Recognition of a PucR family regulator by a nanobody

The surface this nanobody covers is a largely helical patch on a PucR family transcriptional regulator from Actinomycetes. It is rich in arginine, with a glutamate and a few nonpolar side chains alongside.

The target sequence is MTTVLSPLLEARGGPESLLGTLEAVFASQGNQTAAARRLGVSTRAVTYRLERIRRLTGFSPDDPTQRFTLETAVLGARLLDWPAHPLR

The starting nanobody is QVQLQESGGGLVQPGGSLRLSCAASGSSISDYNMGWYRQDPGKGRELVALIFSSGSINYAGSVKGRFTISRDNAKNTVYLEMSSLKPEDTAVYYCNADKPLGPDSSLDFWGQGTQVTVSS

Structure prediction before any mutation:
């Protein structure tokens, strides 16, 4: 199964800041300011990371259908402890 | 500073093929993630294909199996081979060079774009 999140492995410093940003945004129902508060970073940093996710994966967190795809993928990654346990 | 120039766009019939080129100048692209994005009038730019400095590649689902991205670091050029073209592929295609500097910043350069039109 192709992982939507695999392009994030190419992120500078690894995928964790981008994965964590997705989780915080989803936990905040898309509210970027609330996500920034959860993460302890500026709202601008959240905005930049979301744009990087969009550019690397081709999926926009702002589009409802594509957001669902990203949300499902992030939940799966955390359940499988990805990327610490690589997917086949 | 990287300057990007696309070429190879044009008018083609459905089912046809085109090869886009993106010639870079100013700096080597070997450390850059290079990509092709496309934009219809009135819409945002969407990913078509991305080739990372590592050599890994990501395609948008709508073009996978039909388009091929490649890079030639010696010629400082990126290519997009497009086949089985459909009217929905009609767009301005932009070359992008992206080099992350940190988690929240990058060097980001765009070409001027080349028009691809798929119409009978």
């Amino acid at each position: 199964m192709t992982t939507v999140l695999s392009p994030l492995l190419e992120a500078r410093g690894g995928p964790e800041s981008l994965l964590g940003t997705l989780e915080a945004v989803f936990a905040s129902q898309g509210n970027q300011t609330a996500a920034a508060r959860r993460l302890g970073v500026s709202t601008r940093a959240v905005t930049y990371r979301l744009e990087r996710i969009r550019r690397l994966t081709g999926f926009s967190p702002d589009d409802p259908t594509q957001r669902f795809t990203l949300e499902t993928a992030v939940l799966g990654a955390r359940l499988l402890d990805w990327p610490a346990h690589p997917l086949r | 500073q990287v300057q990007l120039q696309e070429s190879g766009g044009g008018l083609v019939q459905p089912g046809g093929s085109l090869r886009l080129s993106c010639a870079a100048s100013g700096s080597s692209i070997s450390d850059y993630n290079m990509g092709w994005y496309r934009q219809d009038p009135g819409k945002g730019r969407e990913l078509v294909a991305l080739i990372f400095s590592s050599g890994s590649i990501n395609y948008a689902g709508s073009v996978k199996g039909r388009f091929t991205i490649s890079r030639d670091n010696a010629k400082n050029t990126v290519y997009l081979e497009m086949s089985s073209l459909k009217p929905e592929d009609t767009a301005v295609y932009y070359c992008n060079a992206d080099k992350p500097l940190g988690p929240d910043s990058s060097l980001d350069f765009w070409g001027q774009g080349t028009q691809v039109t798929v119409s009978s």

Numbering runs sequentially along each chain, not by an antibody scheme. All structures and binding changes here are computed predictions, not measurements.

At the start, the binder's CDR2 covers target P7, E10 and L56, while CDR3 meets target R12, R49, R52 and R55. Framework residues Y37, R45 and L47 touch target R55, R54 and G58, respectively. Each step makes replacements in the template, the best design so far, and is judged against it.

With S54D+S106G, predicted binding goes down sharply. In the template, S54 in CDR2 hydrogen-bonds to target E10, and S106 in CDR3 only grazes target R52. The variant cannot be placed reliably, so its contacts are unknown. Aspartate may repel E10 and glycine may loosen the loop, but the two effects cannot be separated.

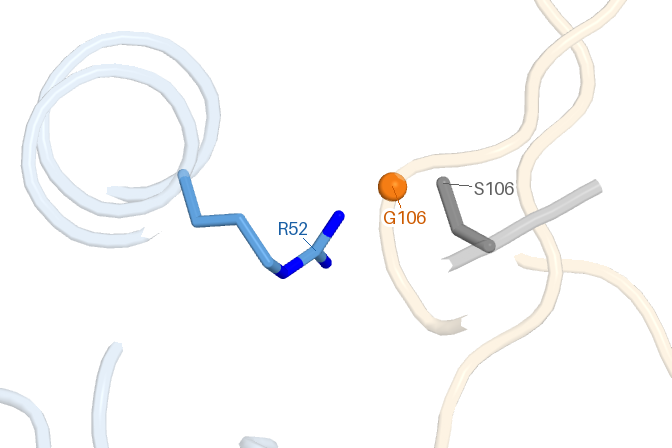
S106G is overlaid on the template's pose near target R52, with the old side chain gray, the new one orange and target residues blue. Here and below, any dashes link polar atoms that lie close in one sampled model; the description keeps to bonds found in a majority of the models.

As a result of N96E, predicted affinity decreases. N96, at the base of CDR3, hydrogen-bonds to target R55. Glutamate might seem a natural partner for arginine, yet no dependable pose emerges. Binder D108 already pairs with R55, so a longer, charged neighbor may crowd the site.

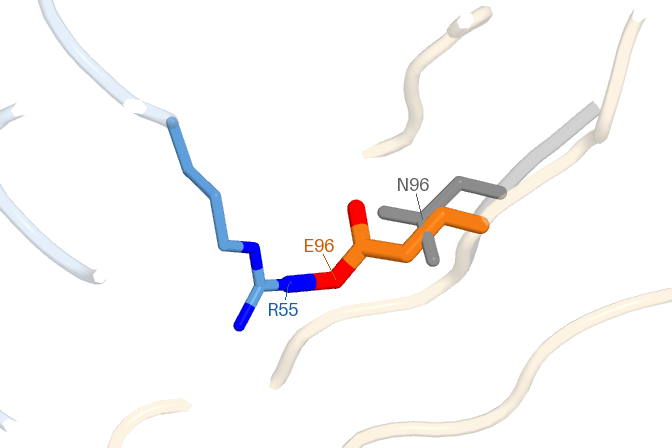
N96E is shown beside target R55.

The F52N+D98R variant's modelled engagement with the target fades severely. F52 in CDR2 rests against target P7, E10 and L56, and D98 in CDR3 forms a salt bridge with target R52. The new arrangement is uncertain. Asparagine gives up a broad nonpolar face and arginine brings positive charge toward target arginines, so either could be responsible.

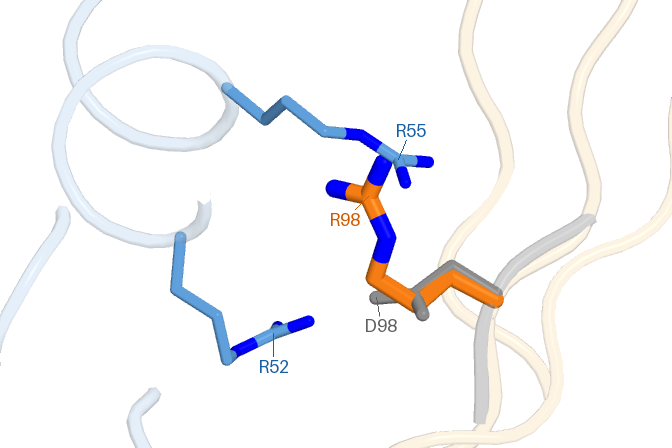
D98R is overlaid on the template's pose near target R52 and R55.

Carrying D98Y+S106T, the binder is predicted to interact far more weakly than the template does. Tyrosine cannot keep the salt bridge from D98 to target R52, and threonine adds a branch close to that arginine. With no trustworthy pose, lost charge pairing is plausible but unproven, although both variants lacking D98 fare badly.

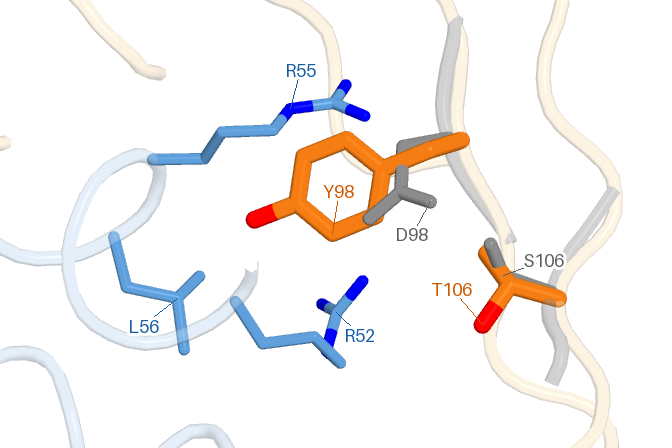
D98Y+S106T is overlaid on the template's pose near target R52, R55 and L56.

What happens with F52L is that computed binding drops steeply. The binder loses its ring against target P7, E10 and L56, and no longer has a well-defined position. Since leucine is also nonpolar, this lone replacement suggests that the site needs phenylalanine's particular size and shape.

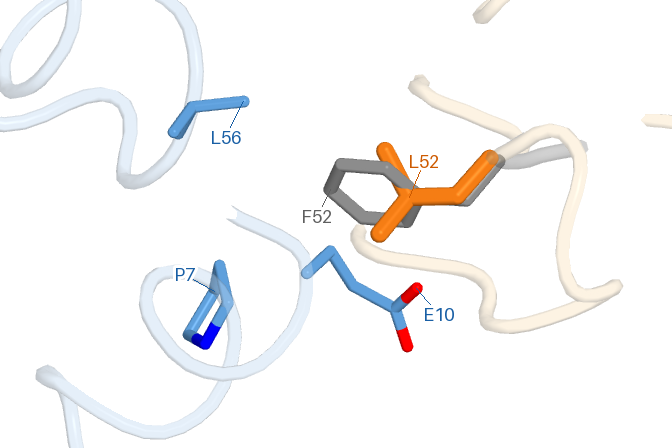
F52L is overlaid on the template's pose among target P7, E10 and L56.

Following N33Y+F52V, expected affinity decreases greatly. N33 in CDR1 has no persistent contact with the target, and the variant's pose is unresolved. Valine is smaller still than leucine and probably leaves target P7 and L56 poorly covered, though the added tyrosine may contribute to the loss.

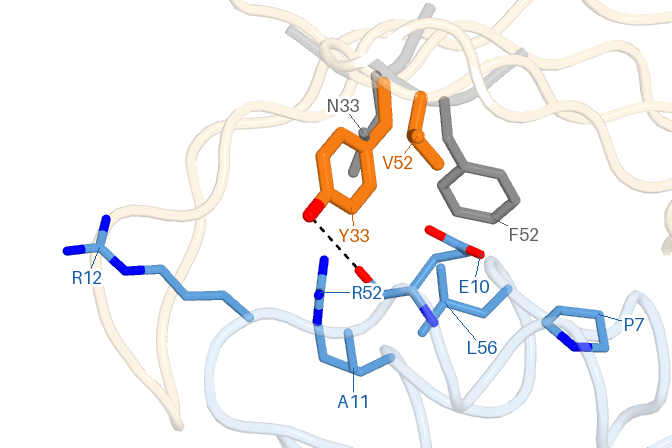
N33Y+F52V is shown with target P7, E10, A11, R12, R52 and L56.

The L50H variant's predicted engagement fades drastically. L50 in CDR2 lies against target L56, one leucine on another. Histidine cannot be modelled in a reliable complex, but its rigid, polar ring presumably suits that nonpolar contact poorly.

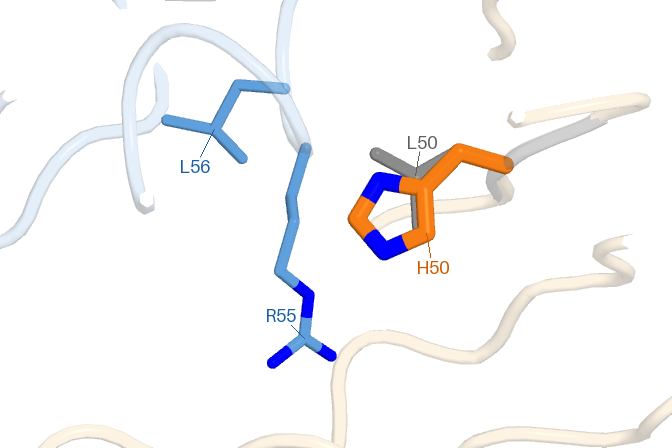
L50H is overlaid on the template's pose near target R55 and L56.

Carrying S56I+N58D, the binder forms a much weaker modelled interaction than the template. In CDR2, S56 hydrogen-bonds to target E10, while N58 touches target P7 and hydrogen-bonds to the backbone of target L56. Both replacements remove a side-chain hydrogen-bond donor. The resulting pose is too uncertain to show which matters.

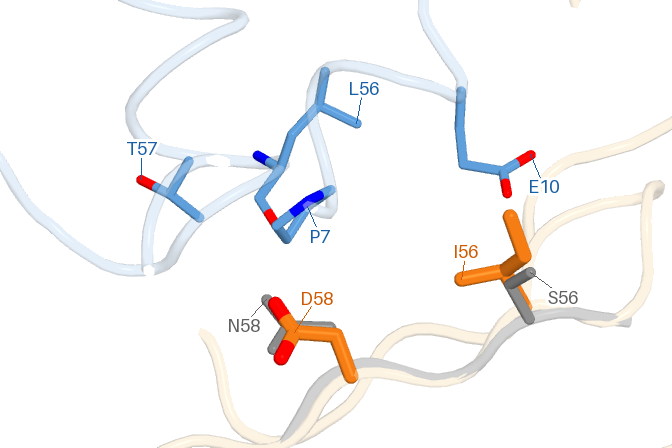
S56I+N58D is overlaid on the template's pose near target P7, E10, L56 and T57.

With P103E+D108L, both in CDR3, predicted binding goes up. P103 only skims target R49 and R52, whereas E103 forms a salt bridge with R49, lies against and hydrogen-bonds to target S17, and bonds through its backbone to R52. L108 trades a salt bridge with target R55 for contact along that side chain. Binder D98 switches its salt bridge from R52 to R55, and binder N96 loses its bond to R55. The acidic groups may now be better spread among the arginines, but neither replacement can be credited alone. This variant becomes the template.

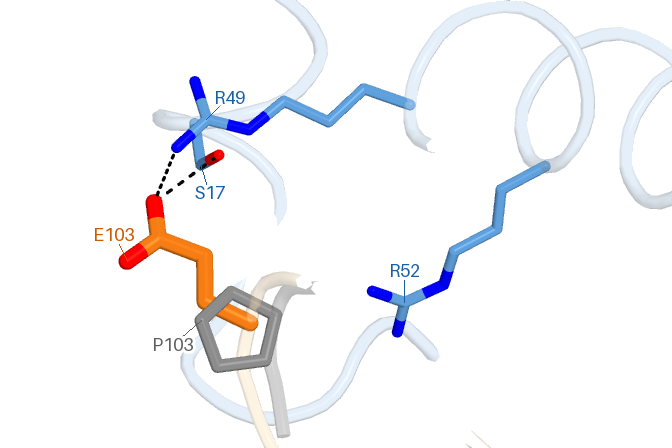
P103E is shown with target S17, R49 and R52.

As a result of G102D+D104T, computed affinity increases. In CDR3, G102 brushes target R12 and R52, and D102 merely brushes R12. D104 touches target Y48 and pairs with target R49, whereas T104 nestles against target S17, L18 and R49. Binder N58 gains a hydrogen bond to the target's T57 backbone, and binder S106 gains one to target R55. Binder E103 loses its close fit to S17 and its bonds to R49 and R52. A better seating of the loop may outweigh the lost salt bridges. Both replacements are carried forward.

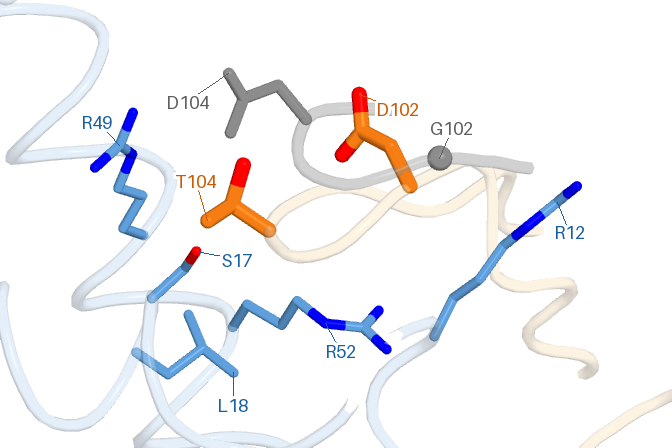
G102D+D104T is shown with target R12, S17, L18, R49 and R52, the old binder overlaid on the new pose.

The F52Y+T104W variant's expected engagement fades sharply. Tyrosine adds a hydroxyl to the binder's ring against target P7, E10 and L56, and tryptophan puts a large ring where threonine fits among target S17, L18 and R49. Crowding at either site is conceivable, but there is no credible pose to distinguish them.

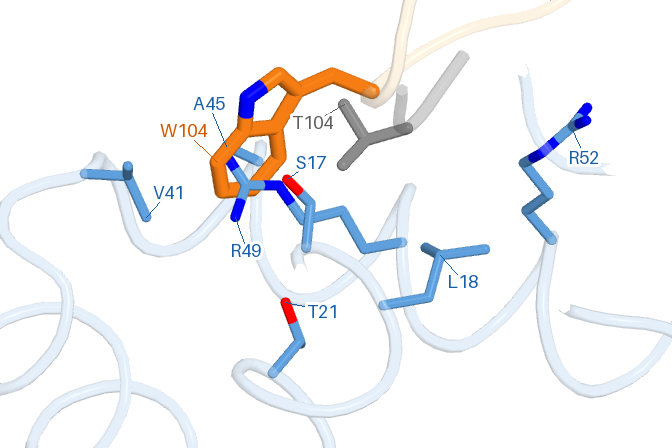
T104W is overlaid on the template's pose among target S17, L18, T21, V41, A45, R49 and R52.

Carrying S56Y, the binder forms a predicted interaction that roughly matches the template's. The serine's hydrogen bond to target E10 gives way to a ring lying against target P7 and E10, and binder E103 regains its backbone bond to target R52. The exchange appears even, and the template keeps serine.

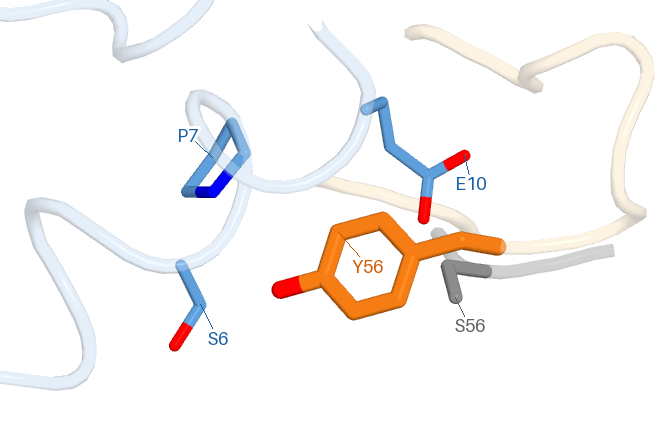
S56Y is shown with target S6, P7 and E10.

With N58D alone, modelled binding goes down steeply. N58 in this template touches target P7 and hydrogen-bonds to the backbone of target L56 and T57. The variant has no reliable placement. Aspartate is nearly the same shape but cannot donate to a backbone carbonyl, a likely cause of the loss. This replacement could also account for the earlier S56I+N58D result.

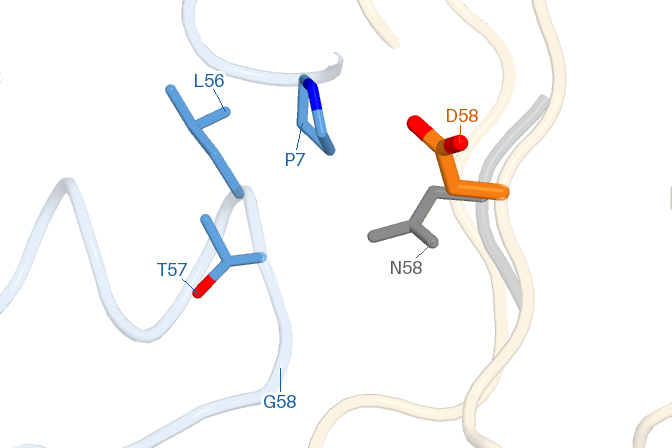
N58D is overlaid on the template's pose near target P7, L56, T57 and G58.

As a result of S105Y, predicted affinity increases. S105 in CDR3 scarcely reaches target R52, whereas Y105 lies against target Y48 and bonds through its backbone to R52. Binder P100 settles against target R12, and binder E103 recovers its fit to target S17 and its salt bridge with target R49. Binder T104 leaves target S17 and L18, and binder N58 loses its bond to target T57. The new contact between tyrosines probably helps anchor the loop, and Y105 joins the template.

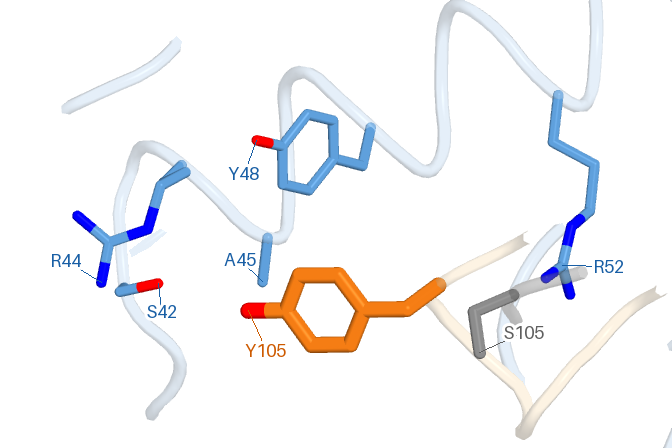
S105Y is shown with target S42, R44, A45, Y48 and R52.

The P100E variant's computed engagement fades. Like the proline, E100 in CDR3 rests against target R12, and it adds hydrogen bonds there and a salt bridge with target R52. Binder E103 reaches target G13, and binder Y105 and S106 bond to target Y48. However, binder D102 loses its backbone bond to R52, and E103 loses its fit to target S17 and its pairing with target R49. Proline's rigidity may support a loop shape worth more than the new bonds.

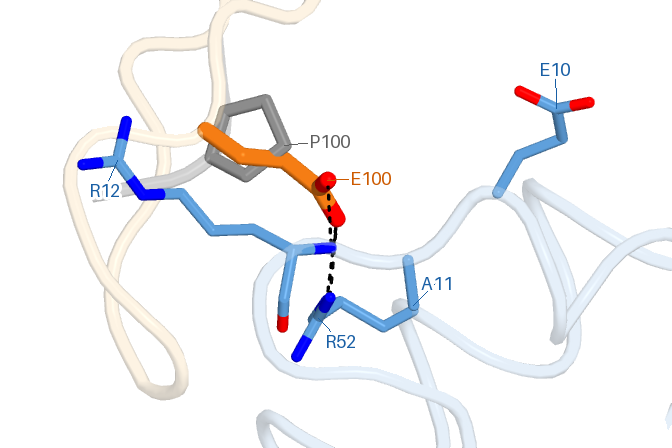
P100E is shown with target E10, A11, R12 and R52.

Carrying S56Y, now alongside Y105, the binder's predicted interaction is about equal to the template's. The ring lies across target S6, P7 and E10 in place of the hydrogen bond to E10. Surface contact again seems to compensate without gain, and serine stays.

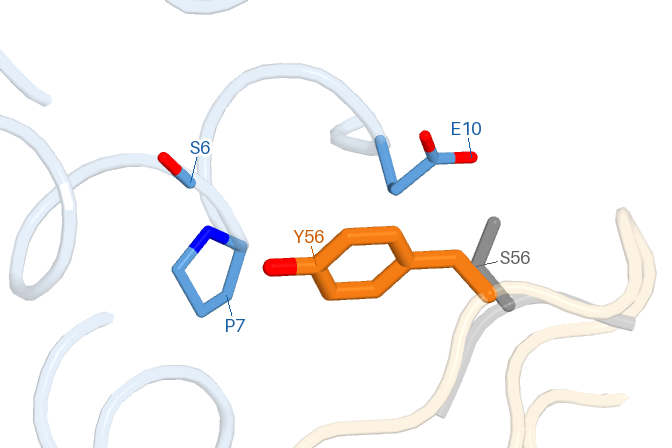
S56Y is shown on this template with target S6, P7 and E10.

With P100E+L107Y, expected binding goes down. E100 again bonds to target R12 and R52, while position 107 in CDR3 has no lasting target contact as either residue. Binder N58 and S106 gain bonds to target T57 and Y48, respectively, but binder D102 loses its backbone bond to R52, E103 slips from target S17, and T104 leaves target A45. The resemblance to P100E alone suggests that tyrosine does not make up for the missing proline.

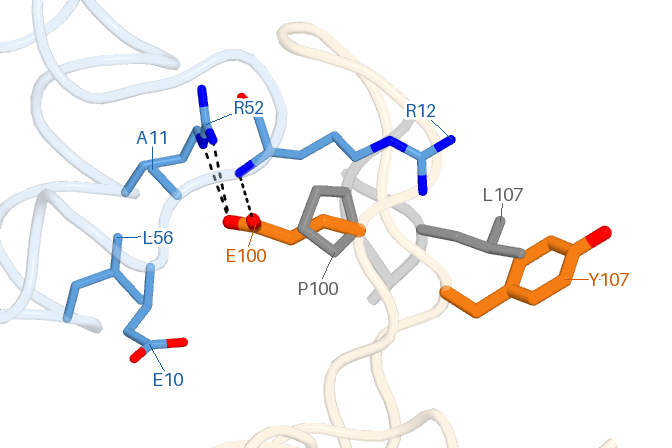
P100E+L107Y is shown with target E10, A11, R12, R52 and L56.

The best design overall carries G102D+P103E+D104T+S105Y+D108L, all in CDR3. It is predicted to bind far better than the starting nanobody, with moderate confidence in the modelled interface.

Its sequence is QVQLQESGGGLVQPGGSLRLSCAASGSSISDYNMGWYRQDPGKGRELVALIFSSGSINYAGSVKGRFTISRDNAKNTVYLEMSSLKPEDTAVYYCNADKPLDETYSLLFWGQGTQVTVSS

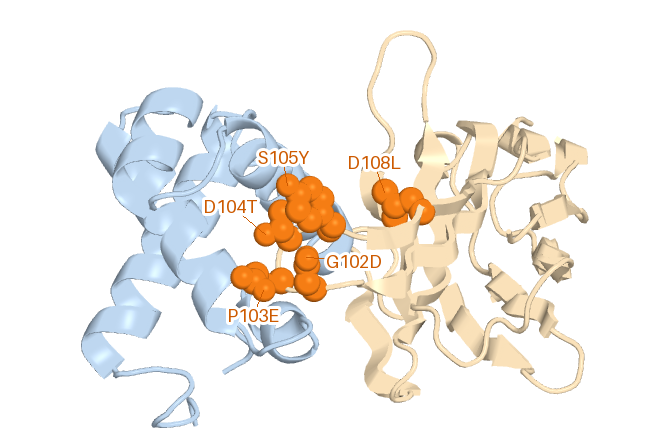
The final complex has the target in pale blue, the binder in pale orange and the side chains that differ from the start as orange spheres.

Over target P7, E10 and L56, the predictions favor a closely fitted CDR2: nonpolar leucine at binder position 50, phenylalanine at 52 and a neutral amide donor at 58. Binder S54 bonds to E10, as does S56, where tyrosine serves about equally well. Framework Y37, R45 and L47 retain their contacts but are untested.

Along the target's arginines, the predictions favor selectively placed acids and snug contacts. Binder D98 pairs with R55 and E103 with R49, P100 rests on R12, a compact T104 sits by A45, Y48 and R49, Y105 covers Y48, and L108 lies along R55. Binder S106 and the loop backbone, including that of D102, supply hydrogen bonds to R52. The changes to avoid are a smaller side chain at binder position 52, histidine at 50, and acids at 58, 96 or 100. Replacing S54 or D98, or enlarging T104, is also suspect, though seen only in pairs. An arginine-rich surface does not reward every added negative charge.